# A minibinder for the DUF3301 domain-containing protein

The target is the DUF3301 domain-containing protein from Xanthomonadales.

Target sequence: MPTLILLMIFGAAAFSFWSAGRAAAERAETVGRDACLKAGVQWLDQSVHAIGLKLIRHESGWLGFERTFRFDYSIDGEDRHVGRLILRGERLIAFSGPVTRAPTQLH

Starting binder: SNHMNEILKEIVDLLRDHKEGVENNGGMSEEDRKAAARKQMPVVIIAGAYVLTMKANGANPDNVEEALQLVSDILSLFIEILQ

A model of the two together, with the target as the first chain:
């Protein structure tokens, strides 16, 4: 049946899309966790949340998705701040959150 | 709905540019063209599904039709590349 074949093709595309989304989320978690560790702040909730998805065209001419993730962190344990990451595929292209402490802390 | 139609026009522009890029080869080898087609086919299919949901929500029918035609054209080009 042509209908069954079309459903299988769509299912494969949907699975590929979700798999890519999971890979991006795992990458975002790694980046956020690492940034919080390096900045000496608390990573809250142990997760990232996908808050945006945008269809884009790379300079190479390929279509892809740009995903925005949110994570929360605390500097002193009583505050809550929002960090954001933008991934183009699995590549980080923007980061807003805690910054790495200056190396002069050796003093 | 004005915001939805603006997004749809952006999608049409992206799809049109992508189609032109696929047609122009970009200097890629046959193997690289096939690999790109396999990787890009799911993205184009999902874009088509998104346009269909916009149609169901009352998006501008001319822009919906143009977007779906572009999706069909791109998928046909990918099939030709992969044969």

All structures and binding effects here are computed predictions, not measurements.

## Helices 1 and 2 against the target's strands

The first mutant changes binder Ala36 to Met, and is expected to hurt binding greatly. Ala36, on helix 2, rests against target Trp62, whereas the mutant has no reliably predicted pose. The likely inference is that there is room here for a methyl group but not a long side chain. The starting design remains the incumbent, the best so far.

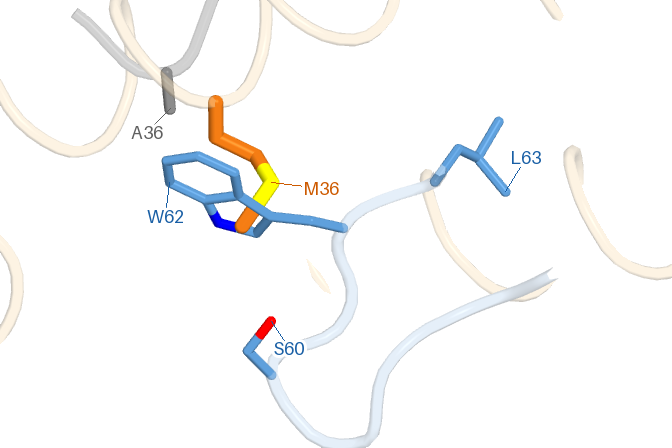
Ala36 to Met is overlaid on the incumbent's pose, with the old side chain gray, the new one orange, and target Ser60, Trp62 and Leu63 blue. These views use one predicted model apiece and draw its polar contacts as dashes; only those that persist from model to model count as bonds in the text.

Pairing Ala36 to Met with Val43 to Ile is also expected to hurt badly. Binder Val43 lies against target Leu63 and Phe65, but the double mutant cannot be placed with confidence. Since Met36 does this alone, we learn little about Ile43.

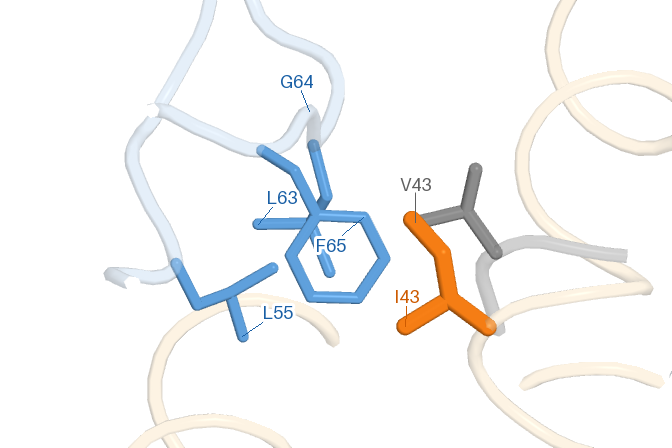
Val43 to Ile is shown with target Leu55, Leu63, Gly64 and Phe65.

Ile7 to Glu, on helix 1, is expected to help. The isoleucine has no stable partner on the target, and the glutamate only grazes target Leu53, so contacts do not explain the gain. A charged side chain may simply suit a position at the rim. This mutant becomes the incumbent, and Glu7 is carried forward.

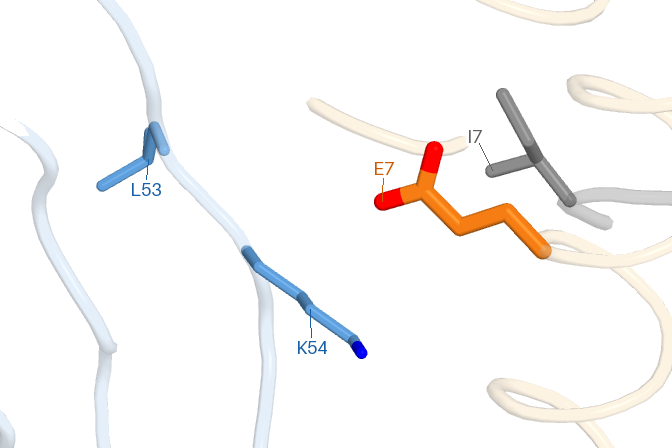
Ile7 to Glu appears beside target Leu53 and Lys54.

Ala36 to Tyr together with Ile46 to Met is expected to hurt severely. In the incumbent, Ala36 meets target Trp62 and Ile46 meets target Ala13, Phe17 and Phe65; the mutant's pose is uncertain. Crowding at position 36 would fit the earlier methionine result, but the two mutations cannot be separated.

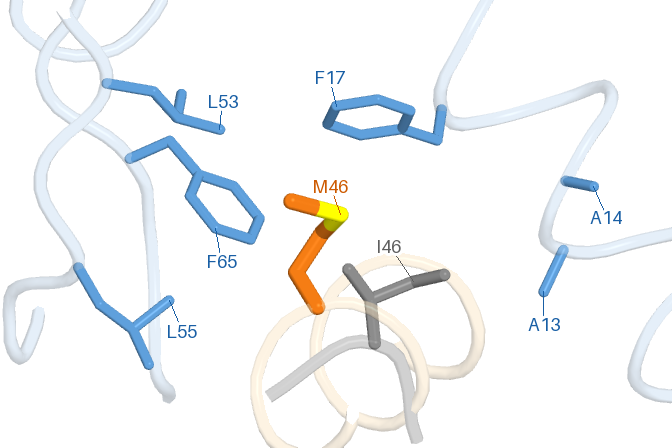
Ile46 to Met is shown among target Ala13, Phe17, Leu53, Leu55 and Phe65.

Changing Ala47 to Gln is expected to hurt a great deal. This helix 2 alanine sits against target Leu55, and with glutamine no dependable complex emerges. A longer, polar side chain probably fits poorly against the leucine, which offers its amide no side-chain hydrogen bond.

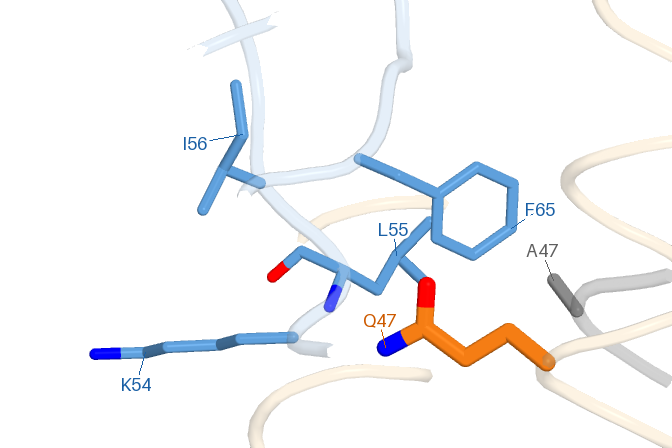
Ala47 to Gln is overlaid on the incumbent's pose near target Lys54, Leu55, Ile56 and Phe65.

One helical turn along, Tyr50 to Gln is expected to hurt sharply. The tyrosine makes a hydrogen bond to the backbone of target Leu53, while the mutant has no trustworthy pose. Glutamine can also form hydrogen bonds, so what it lacks may be the ring's reach or nonpolar surface.

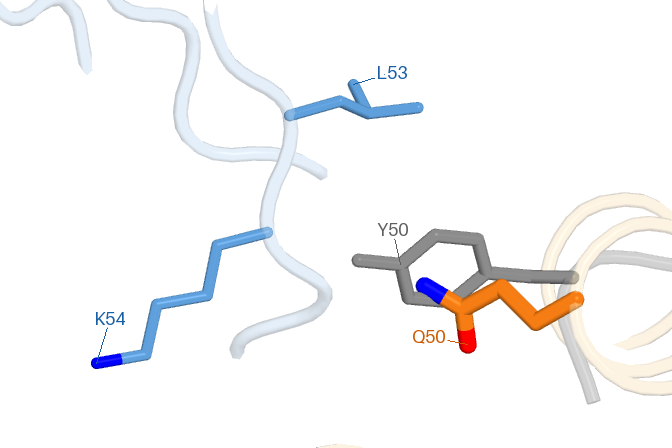
Tyr50 to Gln is overlaid on the incumbent's pose beside target Leu53 and Lys54.

The next mutant combines Val43 to Ile with Tyr50 to Met, and is expected to help greatly. Ile43 keeps valine's contacts with target Leu63 and Phe65 and adds target Gly64. Met50 gives up the backbone hydrogen bond and lightly brushes target Leu53, Leu55 and Phe65. Elsewhere, binder Lys39 loses contact with target Trp62, and binder Ile46 with target Ala13.

The tyrosine's hydrogen bond thus looks dispensable, and a flexible nonpolar chain may suit this greasy patch, although this mutant alone cannot divide the credit. Both mutations join Glu7 in the new incumbent.

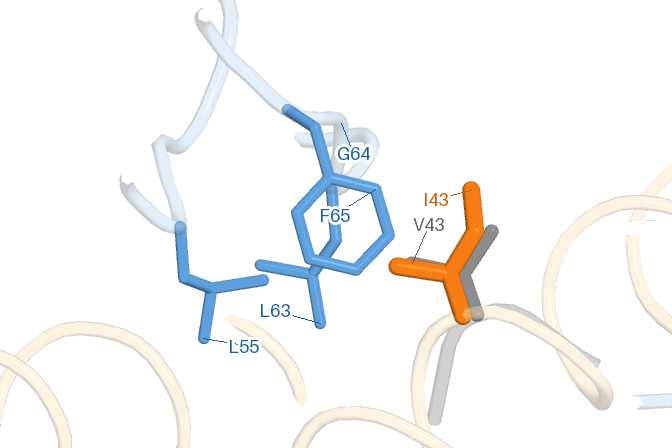
Val43 to Ile is drawn against target Leu55, Leu63, Gly64 and Phe65.

## Around target Trp62, Leu63 and Phe65

Gln40 to Tyr is expected to hurt heavily. From helix 2, Gln40 lies along target Trp62 and Leu63 and hydrogen-bonds to the Leu63 backbone. With tyrosine, the binder has no convincing placement. A bulky ring presumably cannot reproduce the amide's bonding geometry in the same space.

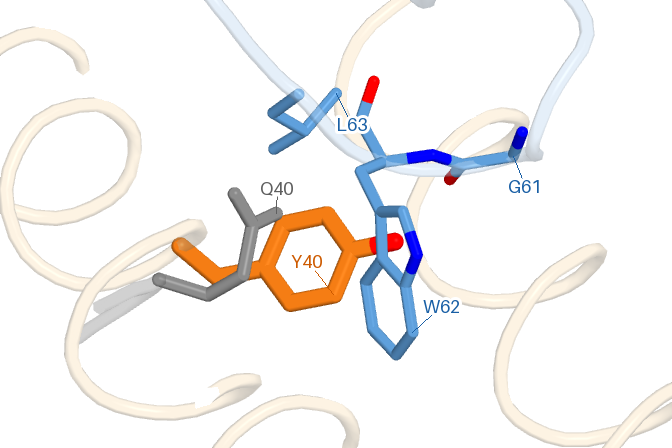
Gln40 to Tyr is overlaid on the incumbent's pose with target Gly61, Trp62 and Leu63.

Together, Ile11 to Leu and Ile46 to Tyr are expected to hurt greatly. On helix 1, Leu11 only skims target Leu55, against which isoleucine sits firmly. Tyr46 keeps target Phe17 and Phe65 and adds Leu53. Binder Leu14 and Met50 gain packing on target Leu63 and Leu55 respectively, but binder Ile43, Ile45 and Ala47 lose target Gly64, Ala13 and Leu55. The large ring may disturb the seating of helix 2, though Leu11 could share the blame.

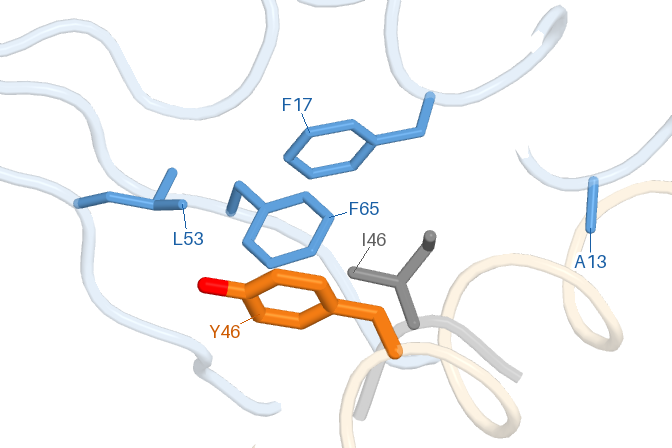
Ile46 to Tyr is shown with target Ala13, Phe17, Leu53 and Phe65.

His18 to Leu, on helix 1, is expected to make little difference. Both side chains contact target Trp62 and Leu63, but leucine cannot make histidine's hydrogen bond to the backbone of target Gly61. Meanwhile, binder Leu14 reaches target Leu63 and binder Asp17 forms a salt bridge with target Arg57. These gains plausibly offset the loss, and the incumbent keeps His18.

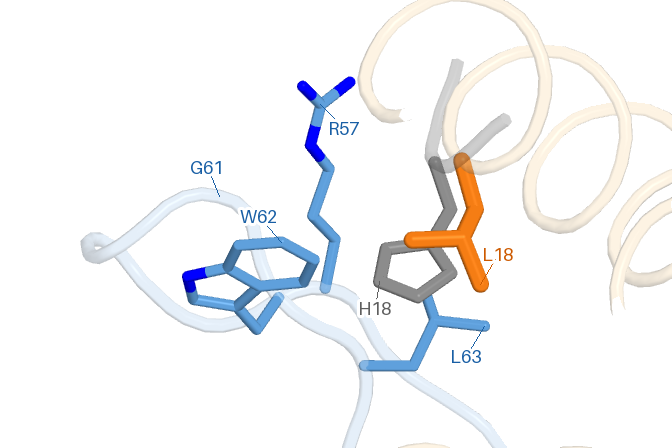
His18 to Leu appears with target Arg57, Gly61, Trp62 and Leu63.

Combining His18 to Leu with Ile43 to Val is likewise expected to be neutral. Leu18 behaves as before, and Val43 holds target Leu63 and Phe65 but loses Gly64. Binder Met50 settles onto target Leu53, while binder Asp17 trades its packing on target Arg57 for the salt bridge. Because restoring valine costs little, at least alongside Leu18, Met50 is probably the main source of the earlier large gain. The incumbent stands.

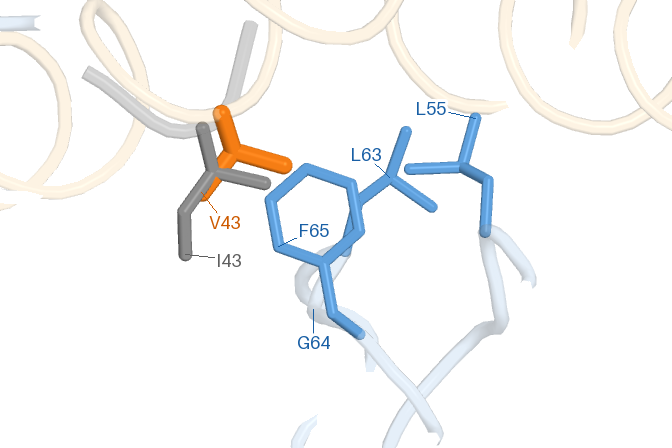
Ile43 to Val is shown beside target Leu55, Leu63, Gly64 and Phe65.

Mutating Leu15 to Tyr is expected to hurt badly. This helix 1 leucine makes only glancing contact with target Leu63, whereas tyrosine leans on target Trp62. That new contact does not explain the loss, though the ring might disturb other binder residues gathered around the tryptophan.

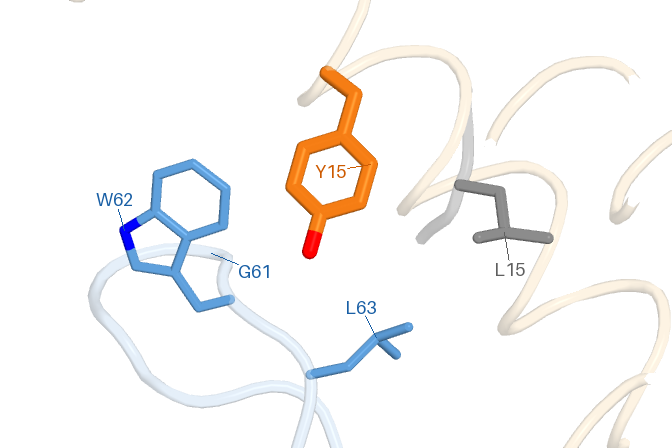
Leu15 to Tyr is shown near target Gly61, Trp62 and Leu63, with the incumbent overlaid on the mutant's pose.

## The polar rim and the target's helix

Glu7 to Asp with Glu10 to Pro is expected to hurt. Glu7's light touch on target Leu53 and Glu10's salt bridge with target Lys54 both vanish, and neither replacement finds a steady partner. Binder Ile11 also loses target Leu55, and binder Ile43 loses target Gly64. Proline lacks both the charge and a backbone NH, so it may unsettle helix 1, but its effect is not isolated.

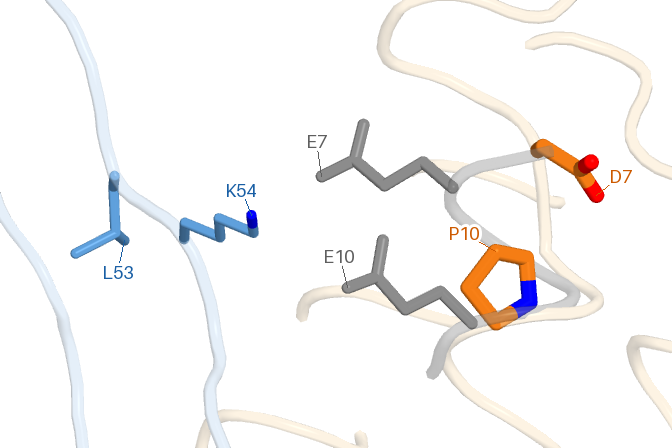
Glu10 to Pro and Glu7 to Asp are drawn with target Leu53 and Lys54.

On helix 2, Pro42 to Lys is expected to hurt severely. Pro42 nestles against Ala13 and Ser16 of the target's helix, and the lysine mutant yields no reliable pose. A compact ring seems to match these small residues better than a long, charged chain does.

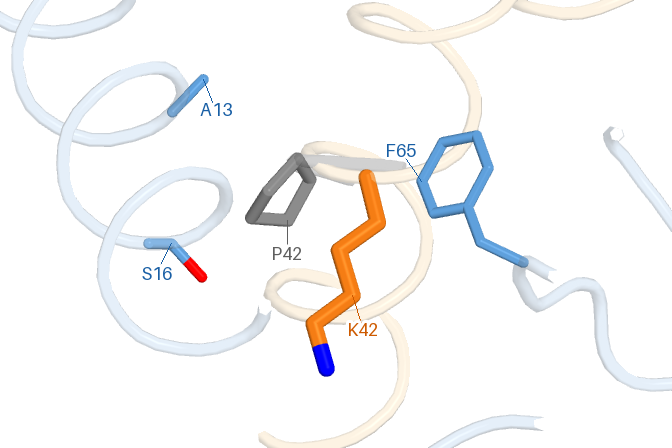
Pro42 to Lys is overlaid on the incumbent's pose by target Ala13, Ser16 and Phe65.

His18 to Leu plus Ser76 to Asp is expected neither to help nor to hurt. Leu18 again drops the bond to target Gly61, with the same gains at binder Leu14 and Asp17. Position 76, on helix 3, makes no lasting target contact as either residue, which fits its apparent indifference. Neither mutation is kept.

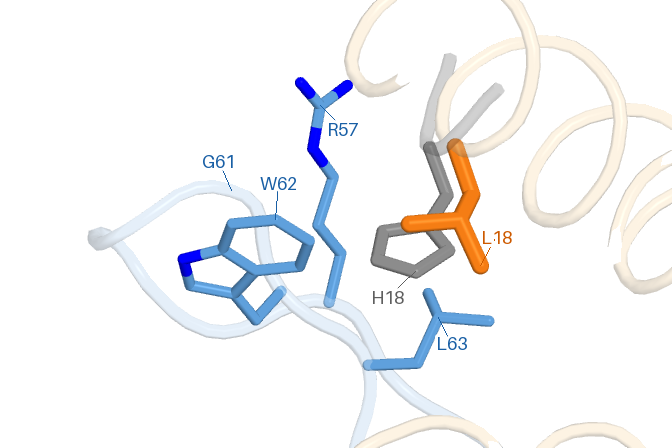
His18 to Leu is drawn among target Arg57, Gly61, Trp62 and Leu63.

## Along target Leu53 to Arg57

A mutant carrying Asp17 to Tyr and Ala47 to Ile is expected to hurt greatly. Tyr17 still lies against target Arg57 and hydrogen-bonds to it, although Asp17's bond uses the backbone. Ile47 still meets target Leu55. However, binder Ile43 loses target Gly64, binder Ile46 exchanges target Phe65 for Ala13, and binder Ala49 gains target Phe10. Extra bulk at position 47 may push helix 2 from the strands toward the target's helix. That would agree with the glutamine result, but Tyr17 may also contribute.

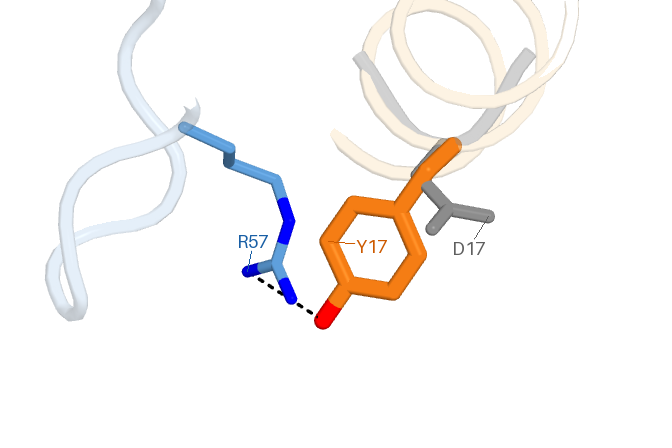
Asp17 to Tyr is shown next to target Arg57.

Ile46 to Val with Met50 to Ile is expected to hurt. The smaller Val46 retains target Phe17 and Phe65, but Ile50 only grazes Phe65 and no longer reaches target Leu53 or Leu55. Binder Ala47 also loses target Leu55. Both replacements are nonpolar but shorter, suggesting that reach matters at one or both positions.

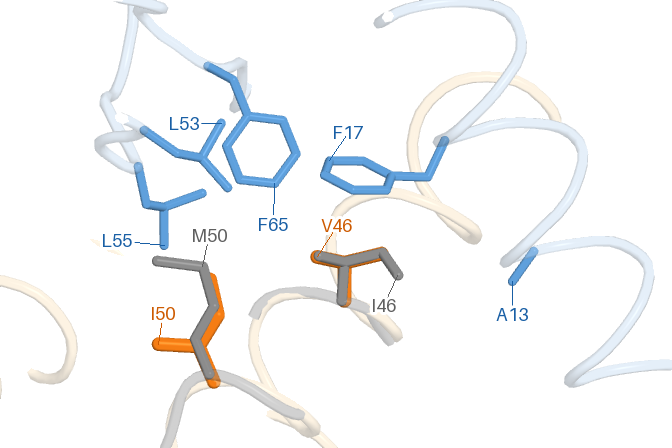
Ile46 to Val and Met50 to Ile appear with target Ala13, Phe17, Leu53, Leu55 and Phe65.

## The whole interface

The best design of the series carries Ile7 to Glu, Val43 to Ile and Tyr50 to Met, and is predicted to bind far better than the start.

Final binder: SNHMNEELKEIVDLLRDHKEGVENNGGMSEEDRKAAARKQMPIVIIAGAMVLTMKANGANPDNVEEALQLVSDILSLFIEILQ

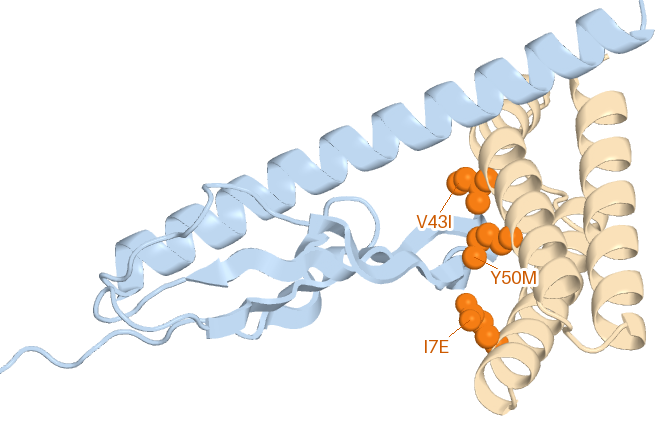
The final complex shows the target in pale blue and the binder in pale orange, with side chains that differ from the start as orange spheres.

The predictions favor a closely fitted, mostly nonpolar face on binder helix 2. Pro42 and Ile45 meet the target's helix, Ile or Val at 43 covers target Leu63 and Phe65, and Ile46 spans target Phe17 and Phe65. Positions 36 and 47 do best as small alanines, position 50 as a long, flexible methionine, and position 40 as a glutamine bonded to the target backbone.

On helix 1, the favored design sets Ile11 and Leu14 against target Leu55, with acidic Glu10 and Asp17 facing target Lys54 and Arg57. Glutamate is preferred to isoleucine at binder position 7, while 18 accepts His or Leu.

The predictions disfavor added bulk at binder positions 36 and 47, tyrosine at 15 or 40, lysine at 42 and glutamine at 50. Proline at 10 and replacements for Ile46 also look risky, although that evidence comes only from paired mutations.